# Nanobody mutations against a Bacillaceae ADP-ribose pyrophosphatase

The target is an ADP-ribose pyrophosphatase from Bacillaceae: MKRYKVAVAVMVINAEDEFLLVKSRRGWEFPGGFIEDEEAIKDAAIREVKEESGINIELMKFLGLEQDIERTTCVFLFKGRPVSGKLTSSYETEDVGYYPLDEVMNMISIEHFKERIFRCLNDEEIPSIITR

The starting nanobody, numbered sequentially along its chain: QVQLVESGGGSVQAGGSLRLSCAASGYTLINYMVAWFRQAPGKGDERVAVIIVKYGLTNYADSVKGRFTISQDNAKNTVYLQMNSLKPEDTALYYCASKEVKLLVPVPVNWGQGTQVTVSS

Modelled complex:
Amino acid sequence: MKRYKVAVAVMVINAEDEFLLVKSRRGWEFPGGFIEDEEAIKDAAIREVKEESGINIELMKFLGLEQDIERTTCVFLFKGRPVSGKLTSSYETEDVGYYPLDEVMNMISIEHFKERIFRCLNDEEIPSIITR
Amino acid sequence: QVQLVESGGGSVQAGGSLRLSCAASGYTLINYMVAWFRQAPGKGDERVAVIIVKYGLTNYADSVKGRFTISQDNAKNTVYLQMNSLKPEDTALYYCASKEVKLLVPVPVNWGQGTQVTVSS
């Protein structure tokens, strides 16, 4: 019997309305990862952004859940903003940066990540649960 | 004075097509997102399609995916909803709404009044 894995992802948006993206082997992504043992979900969100990008963030809003049935994964999605730190790639990420919405639309290759942008814009429709 | 005005509604047989228009006046839609909603008799509102006008980024409700297409004509300051393969359950008052694209602050919504679509079997 497979157990669901829990992950986090953060839509980090700076004062210029740019999104923080990190580049992994899968391409450009929003920062995130799996929670660790005995780790609170919000702490994991903050930790993953720091580890992958060097940026300390404040979580602003819970956007909802993404359930991937085939991979037995549940992703907790947050909106956040940078508060300190310096953009720094890590051993897990090849590159990091802030990009405006029009560039983000061309950079991310995983189609369902584009839905996350709509959730950032639709306060009246969050939190939401999306199953795929 | 800002307004959104819908047009293009009417009656059509099942399997047919209609194109709705959402025209803005008093402001330009380029920095806005526009959504089409529908309200069927005795039911709550459903957002069927949305577009971020500047980028052409779209999203659709599962109930209309593959049948409805939202698009824009910036020269006419208008957003369209092309509705194909219409079914009787698509019968509803269709209305559009716009709001400015801002990621960090809430913004007011501009609503249209609606255009009726009736699909007969």
């Amino acid at each position: 019997m497979k157990r669901y894995k829990v992950a986090v992802a953060v839509m980090v948006i700076n004062a210029e309305d740019e999104f923080l993206l990190v580049k992994s082997r899968r391409g450009w992504e929003f920062p995130g990862g799996f929670i660790e043992d005995e780790e609170a979900i919000k702490d994991a969100a903050i930790r993953e952004v720091k580890e992958e990008s060097g940026i300390n963030i404040e979580l602003m809003k819970f956007l909802g859940l993404e359930q991937d049935i085939e991979r037995t994964t549940c992703v907790f999605l947050f909106k956040g903003r940078p508060v300190s730190g310096k953009l720094t790639s890590s051993y897990e990420t090849e590159d990091v940066g802030y990009y405006p919405l029009d560039e983000v639309m061309n950079m991310i290759s995983i189609e369902h990540f584009k839905e996350r942008i709509f959730r950032c814009l639709n306060d009246e429709e969050i939190p939401s649960i999306i199953t795929r | 004075q800002v307004q959104l005005v819908e047009s293009g509604g009417g009656s059509v047989q099942a399997g047919g097509s209609l194109r709705l228009s959402c025209a803005a006046s008093g402001y330009t839609l380029i920095n806005y997102m526009v959504a089409w909603f529908r309200q069927a008799p005795g039911k709550g509102d459903e957002r069927v399609a949305v577009i971020i006008v500047k980028y052409g980024l779209t999203n659709y409700a599962d109930s209309v995916k593959g049948r409805f297409t939202i698009s824009q004509d910036n020269a006419k300051n208008t957003v369209y909803l092309q509705m194909n393969s219409l079914k009787p359950e698509d019968t509803a008052l269709y209305y559009c709404a716009s709001k400015e694209v801002k990621l960090l602050v809430p913004v007011p919504v501009n609503w249209g009044q609606g255009t009726q679509v009736t699909v007969s079997s």

None of these binders has been made or assayed, so structures and binding effects alike are predictions.

## The CDR3 and CDR2 contacts

Problem 1. What is the verdict on the binder mutation L103K?

Solution. Predicted to be strongly detrimental. Leu103 in CDR3 lies against the target's Ile13, Asp17, Phe19 and Leu121, and its backbone hydrogen-bonds to the target's Lys79. The lysine variant has no reliable docked structure. Burying a charge in this mostly nonpolar pocket is probably too costly. The starting design remains the template, the best design so far and the base for the next mutation.

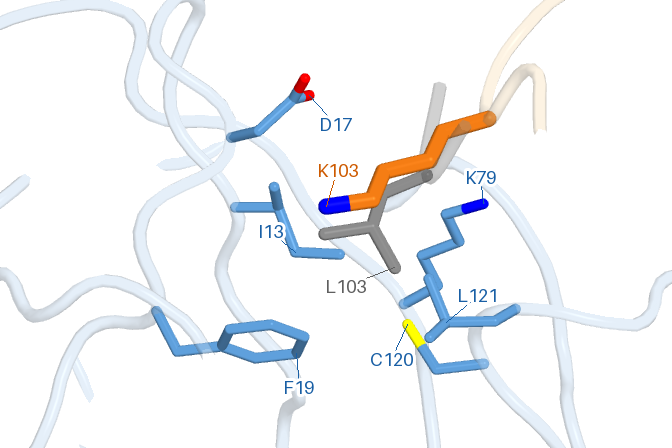
L103K, with the old side chain gray, the new one orange, and target residues including Ile13, Phe19 and Leu121 blue. These views use one predicted model apiece and draw its polar contacts as dashes; a bond that most other predictions lack is treated as absent in the text.

Problem 2. Were the binder to carry I52L, how would it fare relative to the template?

Solution. It is predicted to bind far better, and Leu52 joins the template. Both isomers at this CDR2 position touch the target's Phe118 and Leu121. Nearby, the binder's Lys54 gains a salt bridge to target Asp102, while its Tyr55 gains a hydrogen bond to Asp102 and contact with target Met105. Moving the side-chain branch away from the backbone may let the loop settle more snugly.

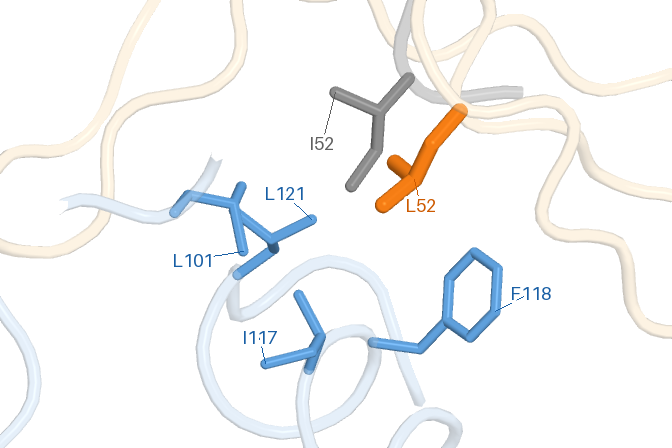
I52L beside the target's Leu101, Ile117, Phe118 and Leu121.

Problem 3. Would the L57E variant be expected to bind less well than the template?

Solution. No, comparable binding is predicted. In CDR2, Glu57 keeps leucine's contacts with the target's Met105, Lys114 and Phe118, but comes close to the target's Glu111. Attraction to the lysine may offset repulsion from that glutamate. Leu57 stays.

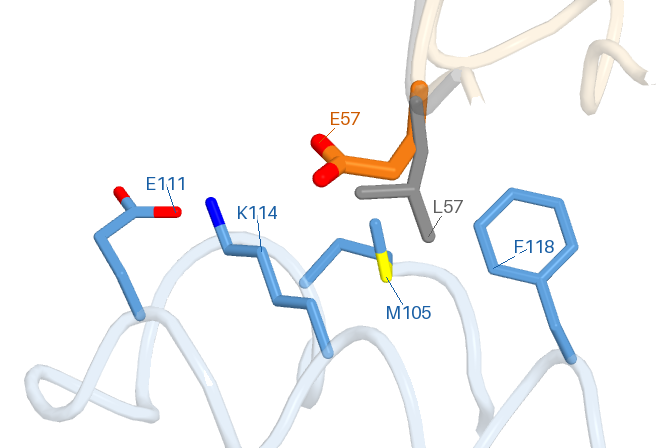
L57E with the target's Met105, Glu111, Lys114 and Phe118.

Problem 4. Are V50K and L104G together predicted to compromise binding?

Solution. Yes, the predicted loss is large. In the template, Val50 of CDR2 touches the target's Phe118, and Leu104 of CDR3 touches its Ile13 and Ala15. The variant cannot be placed with confidence. Lysine may bring charge into a nonpolar contact, and glycine may loosen the loop, but their effects cannot be separated. Neither is kept.

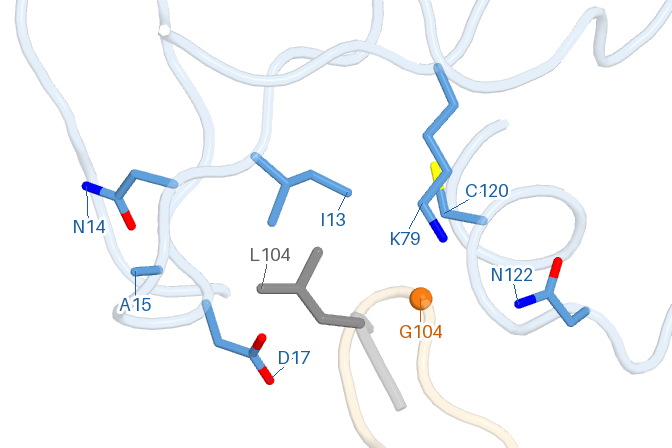
L104G, laid onto the earlier design's pose, near the target's Ile13, Ala15 and Asp17.

Problem 5. If L103R were the only difference from the template, would predicted binding remain the same?

Solution. No, it is predicted to decrease sharply. Leu103 occupies the pocket and makes backbone hydrogen bonds to the target's Asp17 and Lys79, whereas arginine yields no convincing complex. As with lysine, Asp17 apparently cannot compensate for a positive charge among hydrophobic neighbours. The template is unchanged.

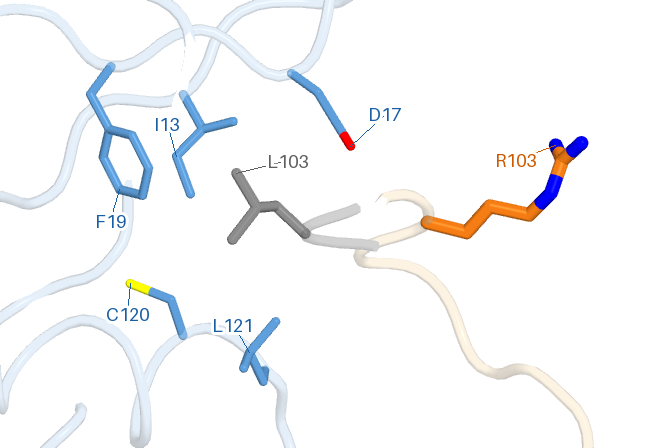
L103R, laid onto the earlier design's pose, among the target's Ile13, Asp17, Phe19 and Leu121.

Problem 6. Is L104I expected to be affinity-enhancing or affinity-reducing?

Solution. It is expected to be enhancing, and Ile104 enters the template. It keeps leucine's contact with the target's Ile13, loses Ala15 and adds a backbone hydrogen bond to Asp17. Isoleucine branches next to the backbone, which may favor a loop shape suited to this edge of the site.

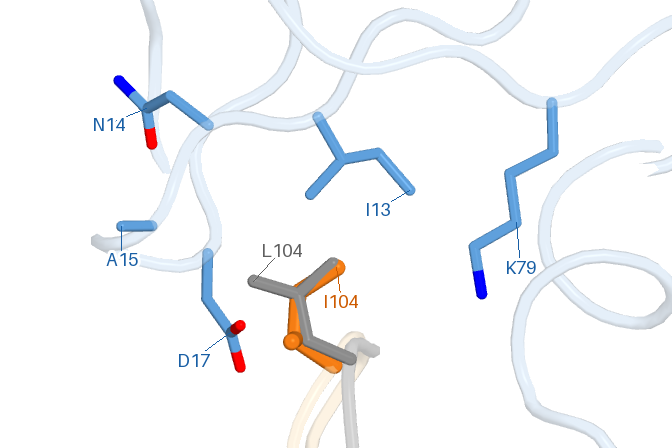
L104I with the target's Ile13, Ala15 and Asp17.

## Around the target's Phe118 and Leu121

Problem 7. What is the verdict on M33F?

Solution. Predicted to be highly detrimental. Met33 in CDR1 touches only the target's Leu121, while phenylalanine also reaches Phe118 and Asn122. Despite some gains elsewhere, the binder loses the hydrogen bond from its Lys99 to the Leu121 backbone, the one from its Leu103 backbone to Asp17, and the contact of its Ile104 with Ile13. The rigid ring may push CDR3 out of position. Met33 stays.

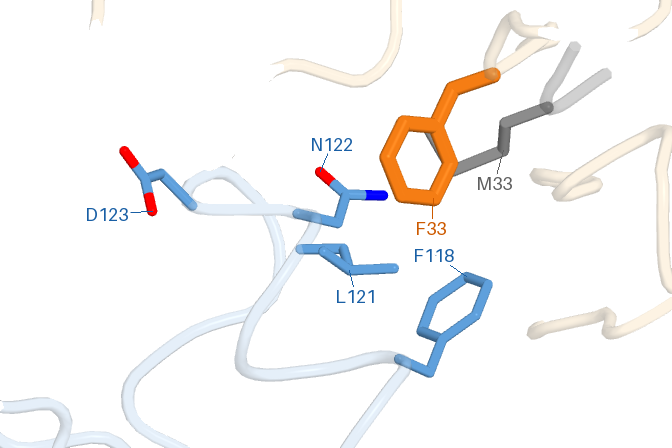
M33F beside the target's Phe118, Leu121 and Asn122.

Problem 8. Were the binder to carry N59I and L103F, how would it fare?

Solution. Better than the template, by prediction, and both mutations are carried forward. In CDR2, Asn59 touches the target's Phe118, and Ile59 adds Glu115. Phe103 retains all of leucine's contacts and extends to the target's Leu101, Ile117 and Cys120. Fuller occupation of the pocket is a plausible cause, though this trial alone cannot divide the credit.

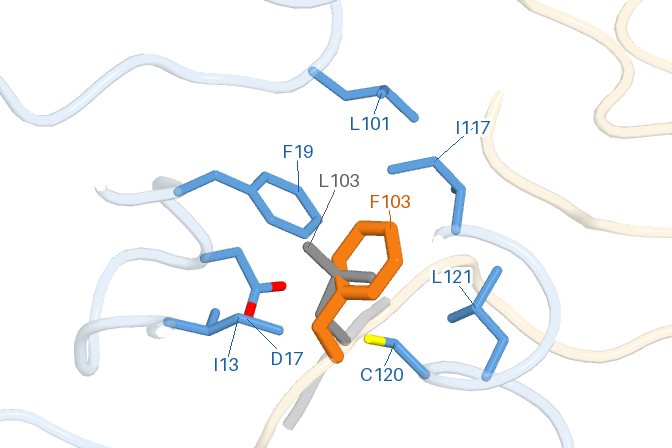
L103F among target residues including Phe19, Leu101, Ile117 and Cys120.

Problem 9. Would the F103L variant be expected to bind less well than the template?

Solution. Yes, much weaker binding is predicted. Leucine preserves both backbone hydrogen bonds but no longer reaches the target's Leu101, Ile117 or Cys120. Because the binder still carries Ile59, this reversal isolates the value of the ring, which probably fills space that leucine leaves empty. Any benefit from Ile59 remains unproven. Phe103 stays.

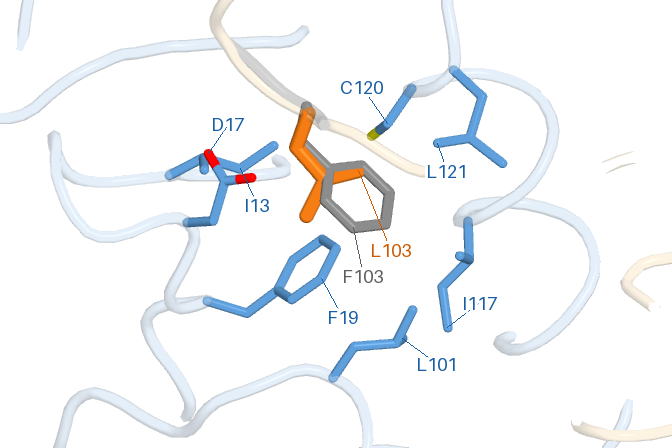
F103L among target residues including Leu101, Ile117, Cys120 and Leu121.

## The flanks of the CDR3 contact

Problem 10. Does I104S compromise predicted binding relative to the template?

Solution. No, it is predicted to match it. Serine gives up isoleucine's contacts with the target's Ile13 and Met60, keeps the backbone hydrogen bond to Asp17, and adds another to Asp17 through its side chain. The polar gain seems to balance the lost packing. With no clear advantage for serine, Ile104 remains.

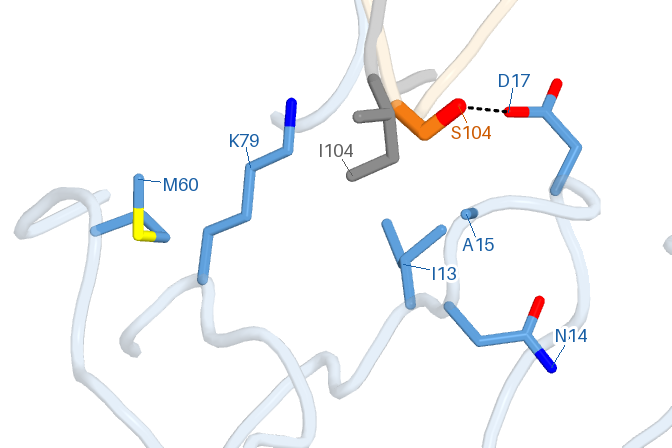
I104S with the target's Ile13, Asp17 and Met60.

Problem 11. If K99Q and P106D were the only differences from the template, would modelled binding remain the same?

Solution. No, a steep decrease is predicted. Lys99 hydrogen-bonds to the backbone of the target's Leu121, whereas Gln99 finds no lasting partner. Binder position 106 makes no persistent contact as either residue, but losing proline could make CDR3 more flexible. Either mutation or both could be responsible, and neither is adopted.

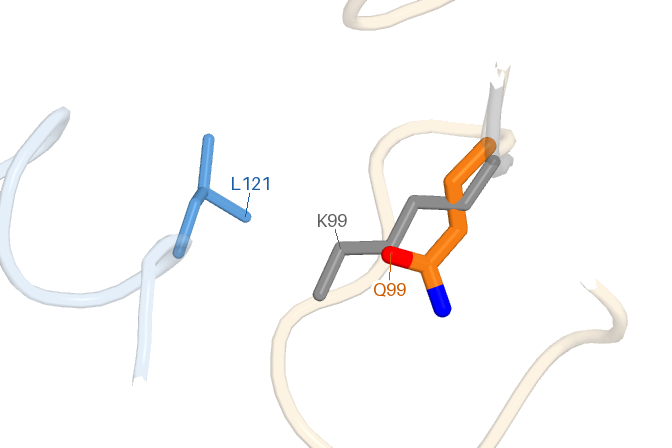
K99Q beside the target's Leu121.

Problem 12. Is I104L expected to enhance or reduce affinity?

Solution. It is expected to reduce it, so Ile104 stays. Leucine trades the target's Met60 for Ala15 while keeping Ile13 and the backbone hydrogen bond to Asp17. That bond alone therefore cannot explain isoleucine's advantage in trial 6. Nor is Met60 essential, since serine does without it. Leucine may fit less well than isoleucine while lacking serine's compensating hydroxyl.

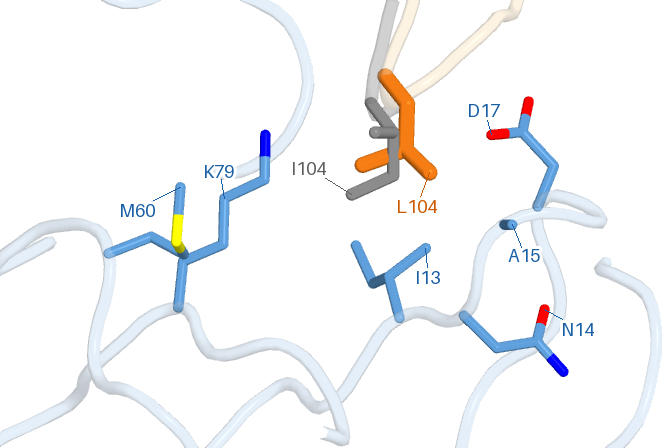
I104L with the target's Ile13, Ala15, Asp17 and Met60.

## The CDR2 face and the CDR3 pocket contact

Problem 13. What is the verdict on L52V with L57E?

Solution. Predicted to be severely detrimental, so neither is kept. In the template, Leu52 meets the target's Phe118 and Leu121, and Leu57 meets its Ile110, Lys114 and Phe118. The variant has no dependable binding arrangement. Since L57E is neutral in trial 3, suspicion falls on valine's shorter reach, although the template has since changed and L52V is not tried alone.

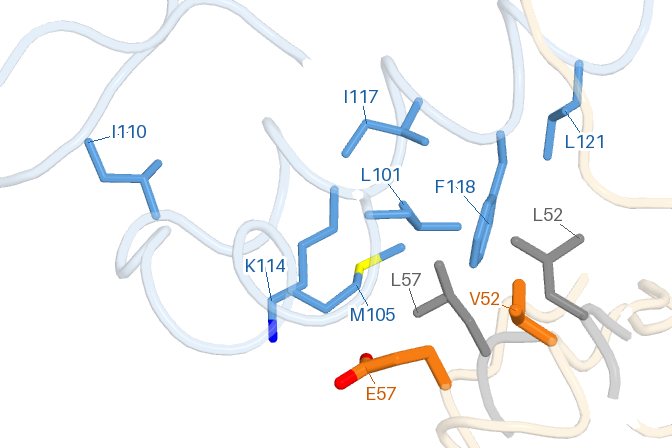
L52V and L57E with target residues including Ile110, Lys114, Phe118 and Leu121.

Problem 14. Were the binder to carry V50Y, how would it fare?

Solution. Its predicted binding is on par with the template's. Tyrosine keeps valine's contact with the target's Phe118, reaches Asn122 and Glu125, and hydrogen-bonds to the latter. The contacts do not explain why these additions bring no gain. Val50 remains.

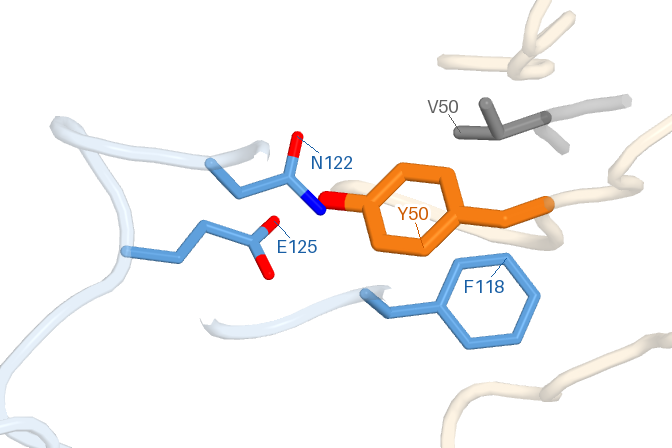
V50Y beside the target's Phe118, Asn122 and Glu125.

Problem 15. Would a variant with I59E and F103Q be expected to bind less well than the template?

Solution. Yes, far weaker binding is predicted, and no trustworthy complex emerges. Ile59 lies against the target's Glu115 and Phe118, so glutamate there could meet a like charge. Glutamine replaces the pocket-filling ring of Phe103 with a polar amide. Both are plausible liabilities, with unknown shares, and the template stands.

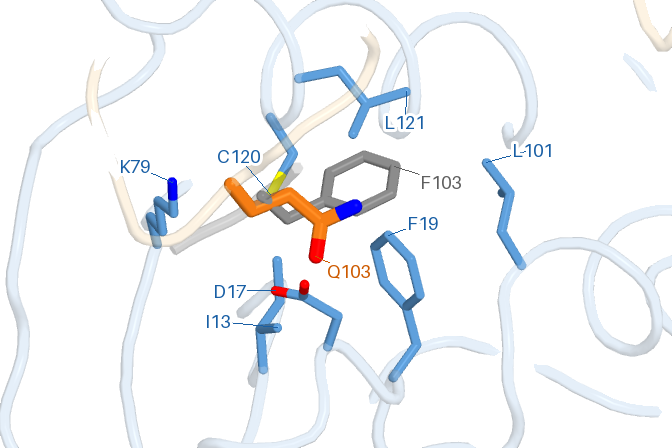
F103Q among target residues including Ile13, Phe19, Leu101 and Leu121.

## What the target wants from a binder

The best design carries I52L, N59I, L103F and L104I, and is predicted to bind far better than the start, with a confidently modelled interface.

Its sequence is: QVQLVESGGGSVQAGGSLRLSCAASGYTLINYMVAWFRQAPGKGDERVAVILVKYGLTIYADSVKGRFTISQDNAKNTVYLQMNSLKPEDTALYYCASKEVKFIVPVPVNWGQGTQVTVSS

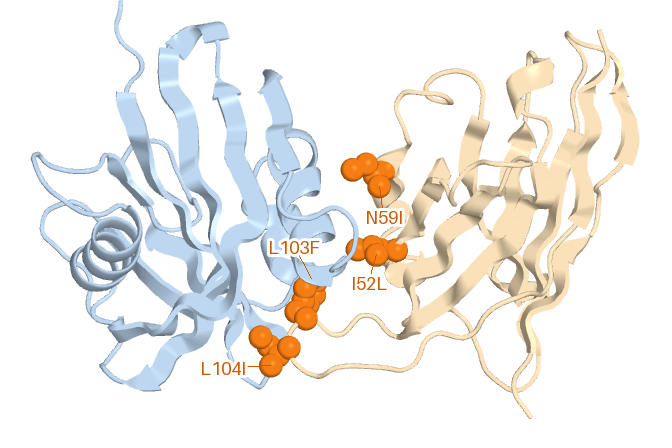
The whole final complex, with the target pale blue, the binder pale orange and side chains that differ from the start as orange spheres.

The predictions favor two hydrophobic anchors. In CDR3, phenylalanine at 103 fills the target pocket lined by Ile13, Phe19, Leu101, Ile117, Cys120 and Leu121, with backbone hydrogen bonds to the target's Asp17 and Lys79. In CDR2, leucine at 52 covers the target's Phe118 and Leu121, supported by the binder's Val50, Leu57 and Ile59, while its Lys54 and Tyr55 engage target Asp102.

The edges appear more tolerant. Binder position 104 does as well with serine as with isoleucine, though less well with leucine. Position 50 accepts tyrosine, and 57 accepts glutamate in at least one template.

The predictions argue against a positive charge at 103 and against phenylalanine in place of Met33. More tentatively, because the evidence comes from paired mutations, they favor keeping Lys99 and Pro106 and avoiding lysine at 50, valine at 52, glutamate at 59, glutamine at 103 and glycine at 104.